Side-chain changes in a minibinder against glutamine amidotransferase

The binder covers a patch of glutamine amidotransferase built mostly from strands and loops. Alanines, prolines and exposed backbone make up much of this surface, with polar and charged side chains among them. The binder is a 64-residue miniprotein that lays two helices across it.

Target sequence: MTASLSAHALPVLILHTGDPNDTLRARHGGYGEQLRAAAGLAPEQAQIVPVFRGERPQAPSAYRAALITGSPAMVTDHEPWSEDTAQWLRTAAAAGLPMFGVCYGHQLLAYALGGEVGDNPAGREVGTQAITLTEAGLNDAMLQGMPEHFPAQTVHMQTLLRLTDGARVLARSAMDPHQLIRWTPTCYSAQFHPEFGAAFLREHLEYYAEPYGREGIDAQARAQAVGDTPQAATLLRRFLRTCAAA

Starting binder sequence: GRTPEEEAEVARLKKRFKELQAQYMALMYRAYAEGNAGDKELFRQMDALEEQLWAIRDRLYALR

All structures here are computed, and every effect on binding is a prediction drawn from the modelled interface, not a measurement. Each mutant is made from and compared with the parent sequence, meaning the best design up to that point. Mutations are always in the binder, and residues of the target are identified as such.

1. Y24R + F43Y lowers predicted affinity. In the parent sequence, Y24 on the first helix rests against target A174, and F43 on the second helix lies against target H149. The mutant cannot be placed on the target with confidence, so its new contacts are unknown. Because the two mutations come together, neither can be blamed alone, and neither is kept.

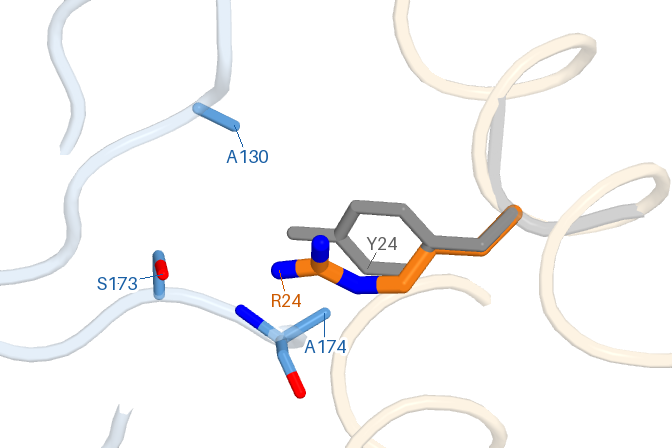
Y24R, laid onto the parent's pose near target A130, S173 and A174, with the old side chain in gray, the new one in orange and target residues in blue. Throughout, dashed lines are the polar contacts of just the one model drawn; only those that persist from model to model count as bonds in the text.

2. With Y32T, predicted affinity falls. Y32, on the first helix, touches target A130, F150 and P151 and forms a hydrogen bond to the backbone of target F150. No reliable binding pose emerges for the mutant. Threonine also has a hydroxyl, but it is probably too short to reach that backbone or cover the same surface. Tyrosine stays.

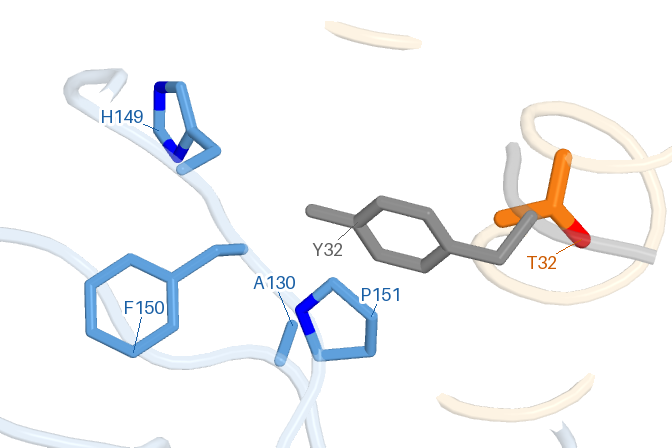
Y32T beside target A130, H149, F150 and P151.

3. Y61V leaves predicted affinity about where it was. On the second helix, Y61 lies against target P121 and L161, while valine reaches only the proline. Elsewhere, binder E50 and W54 lose their hydrogen bonds to the backbone of target A174, and binder R57 loses contact with target P121. These contacts apparently count for little in this setting. The parent sequence is unchanged.

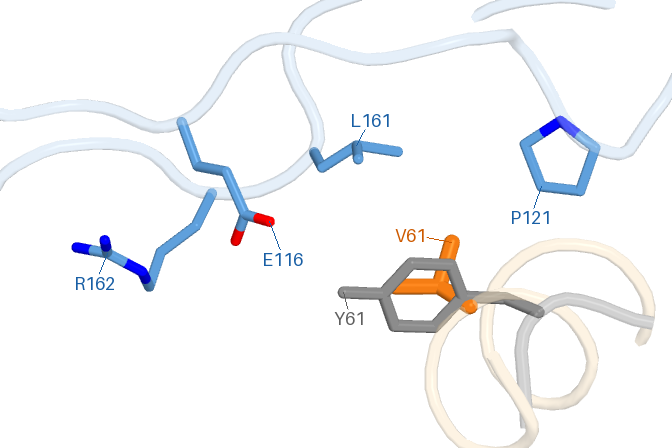
Y61V with target E116, P121, L161 and R162.

4. Predicted affinity falls with F43S. A small polar side chain replaces the ring that lies against target H149, and the model no longer settles on a trustworthy arrangement of the complex. Since this is a single mutation, it suggests that the phenylalanine helps to seat the binder. F43 is retained.

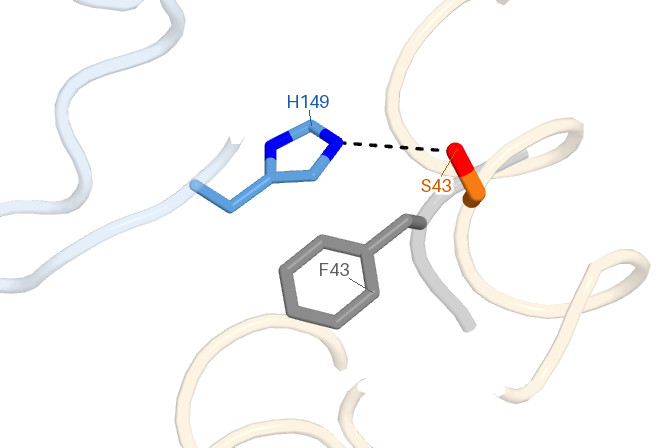
F43S next to target H149.

5. For Y24R + M25S, predicted affinity drops. These first-helix neighbors touch target A174 and Q129, respectively, in the parent sequence, but the mutant's placement is too uncertain to read contacts from. Both mutants containing Y24R fare poorly, which casts suspicion on the arginine, although each carries a second mutation that could be responsible. The pair is set aside.

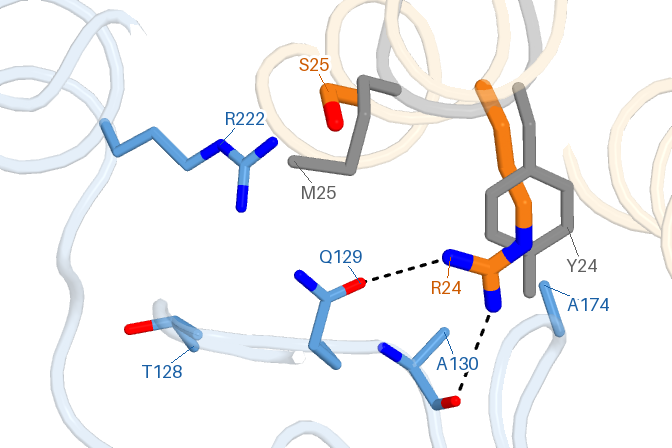
Y24R + M25S near target T128, Q129, A130, A174 and R222.

6. R57W raises predicted affinity sharply. On the second helix, arginine forms hydrogen bonds to target N120, T159 and the backbone of M175, and touches target P121, A122 and P177. Tryptophan keeps a hydrogen bond to target N120 and fits against target P121, L161, P177 and H178. Its broad, rigid ring probably suits this proline-lined site better than a flexible, charged chain, while still offering a hydrogen bond donor.

The rest of the interface adjusts too. Binder Q21 meets target M175, and binder Y61 gains a hydrogen bond to target E116. Binder E50 trades its salt bridge with target R172 for a hydrogen bond to target T132, and both it and binder W54 lose their bonds to the backbone of target A174. This mutant becomes the parent sequence.

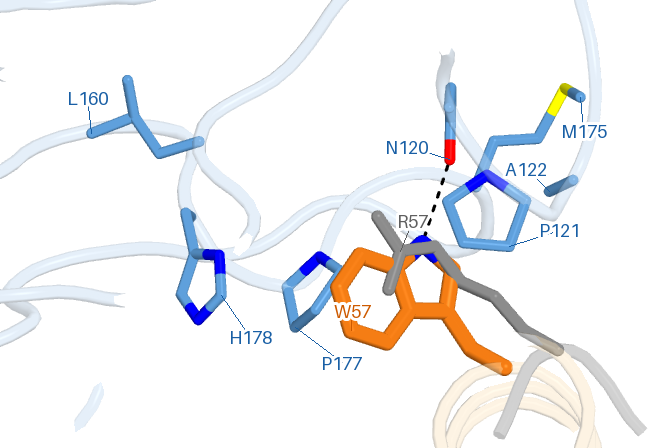
R57W among target N120, P121, A122, L160, M175, P177 and H178.

7. Y61F makes predicted affinity fall. Phenylalanine touches target P121 and L161 but lacks the hydroxyl that bonds to target E116. In addition, binder W57 loses contact with target L161 and H178, and binder R64 comes near the like charge of target R162. The missing hydrogen bond is a plausible cause, and it would explain why valine is tolerated in mutant 3, whose parent has no such bond to lose. Y61 stays.

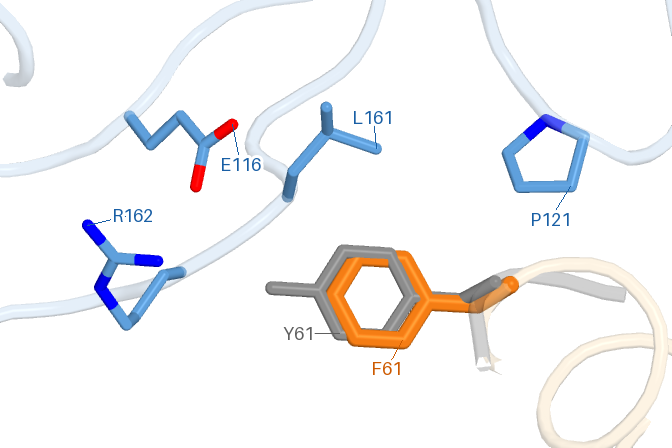
Y61F with target E116, P121, L161 and R162.

8. Predicted affinity rises with Q21N + L53M. On the first helix, the shorter asparagine draws back from target M175 and only grazes it. On the second, methionine settles against target A174, which leucine hardly reaches. Closer packing by the longer, unbranched side chain is an appealing explanation, but neither mutation is tested alone. Both enter the parent sequence alongside R57W.

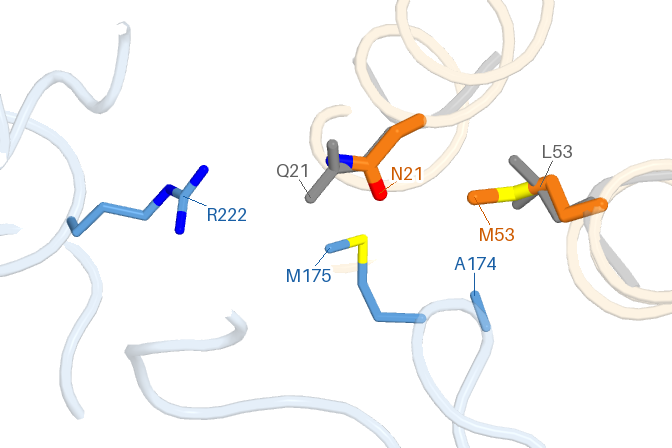
Q21N + L53M near target A174, M175 and R222.

9. With A33I, predicted affinity declines. A33, on the first helix, has no consistent contact with the target, whereas isoleucine reaches target A225. The added contact does not explain the decline, though isoleucine's branched side chain is generally less favorable in a helix than alanine's methyl group. Alanine is kept.

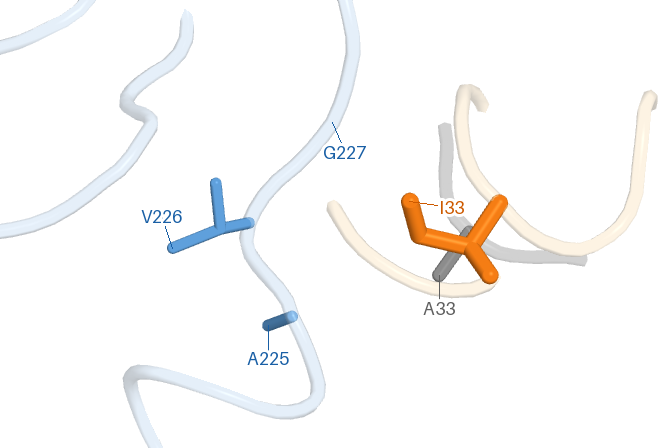
A33I beside target A225, V226 and G227.

10. F43K sends predicted affinity steeply down. Lysine still lies against target H149, and binder N21 gains contact with target M175, but binder Y32 loses its packing against target A130 and F150. Together with F43S, this suggests that position 43 needs a nonpolar ring, perhaps both to cover the histidine and to hold Y32 in place. The mutation is not carried forward.

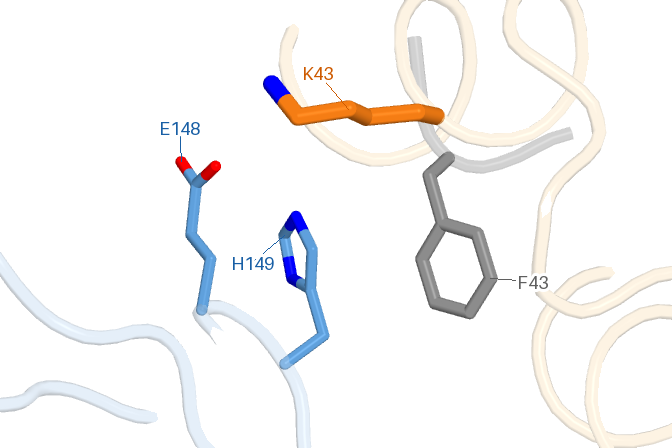
F43K next to target E148 and H149.

11. Predicted affinity holds steady with Y24Q. Glutamine takes over the tyrosine's contact with target A174, while binder N21 gains contact with target M175 and binder Y32 loses contact with target A130. An aromatic ring therefore seems dispensable at position 24. With no clear gain, the parent sequence keeps Y24.

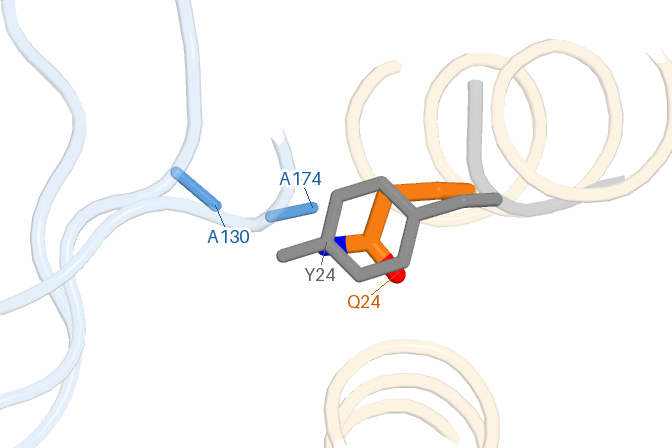
Y24Q near target A130 and A174.

12. M28S + L60F makes little difference to predicted affinity. On the first helix, M28 only brushes target T128 and A130, and serine still brushes the alanine. On the second, phenylalanine keeps the contact of L60 with target P121 and adds target A122. Both positions may be tolerant, or a loss at one may cancel a gain at the other. Neither mutation is adopted.

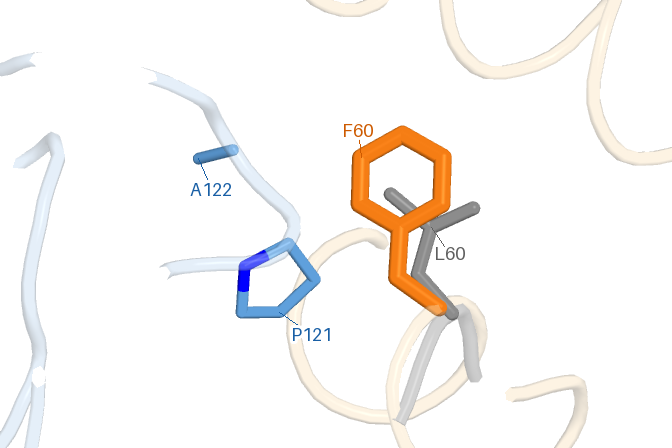
L60F beside target P121 and A122.

13. Predicted affinity falls a long way with M53F. Both side chains rest against target A174, so the contacts alone do not account for the result. One possibility is that a rigid ring is too bulky for a space that accepts leucine and flexible methionine. M53 remains.

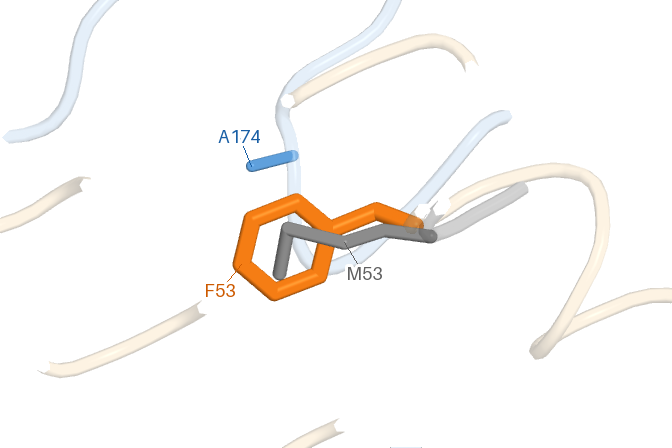
M53F next to target A174.

14. With E50A, predicted affinity rises. This second-helix position gives up its hydrogen bond to target T132 but stays in contact with target A174. One helical turn away, binder W54 gains packing against target A174 and P177, and on the other helix binder M25 reaches target R222. Glutamate is costly to strip of water, and its salt bridge has been absent since mutant 6, so alanine may remove that cost and let the helix sit closer. E50A joins the parent sequence.

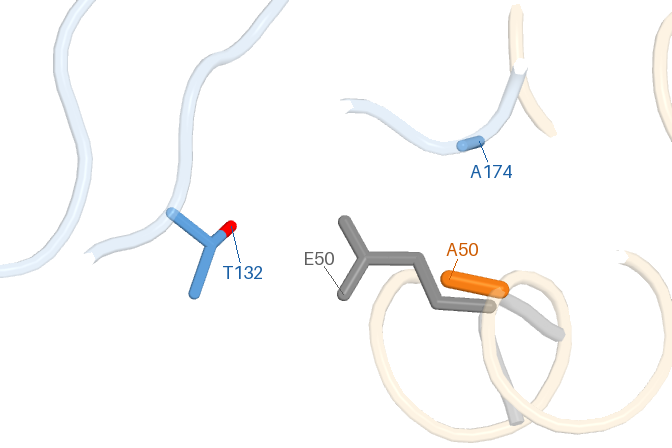
E50A with target T132 and A174.

15. N21S + L60I leaves predicted affinity essentially level. Serine, like asparagine, makes only glancing contact with target M175, and isoleucine takes the place of leucine against target P121. Each mutation preserves the character of its side chain, which fits the lack of an effect. The parent sequence stands.

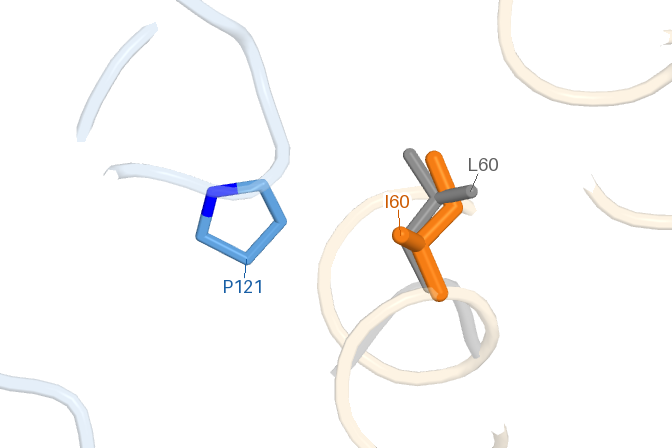
L60I beside target P121.

The best design overall is mutant 14, which carries Q21N + E50A + L53M + R57W. Its predicted affinity is far above that of the starting binder, and its interface is modelled with confidence.

Final binder sequence: GRTPEEEAEVARLKKRFKELNAQYMALMYRAYAEGNAGDKELFRQMDALAEQMWAIWDRLYALR

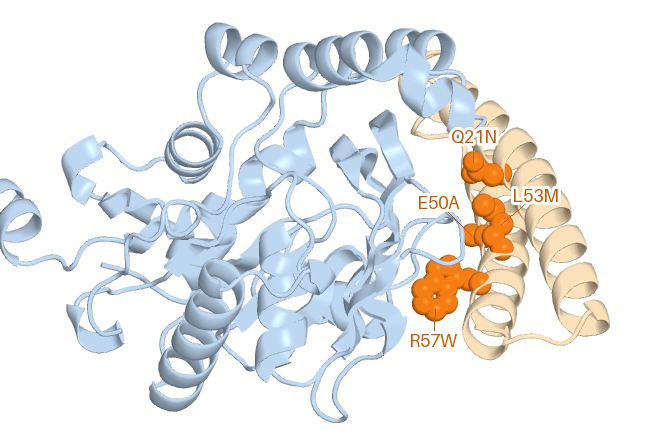
The whole final complex, with the target in pale blue, the binder in pale orange and the side chains that differ from the start as orange spheres.

Against this target, the predictions favor an interface carried by aromatic side chains, several of which also make a hydrogen bond. Tryptophan at binder position 57 brings the largest predicted gain, bonding to target N120 and packing against target P121, L161, P177 and H178. Alongside it, position 61 does better with tyrosine, whose hydroxyl reaches target E116, than with phenylalanine. Position 32 favors tyrosine against target A130, F150 and P151, and position 43 favors phenylalanine against target H149. Binder W54 lies along the target loop around S173, although no mutant tests it.

Near target A174, the predictions prefer small or flexible nonpolar side chains: alanine at binder position 50 and methionine at 53, the latter gaining only as part of a pair with Q21N. Positions 21, 24, 28 and 60 accept some substitutions, mostly judged in pairs. The changes to avoid are a phenylalanine at 53, lysine or serine at 43, threonine at 32, isoleucine at 33 and possibly arginine at 24.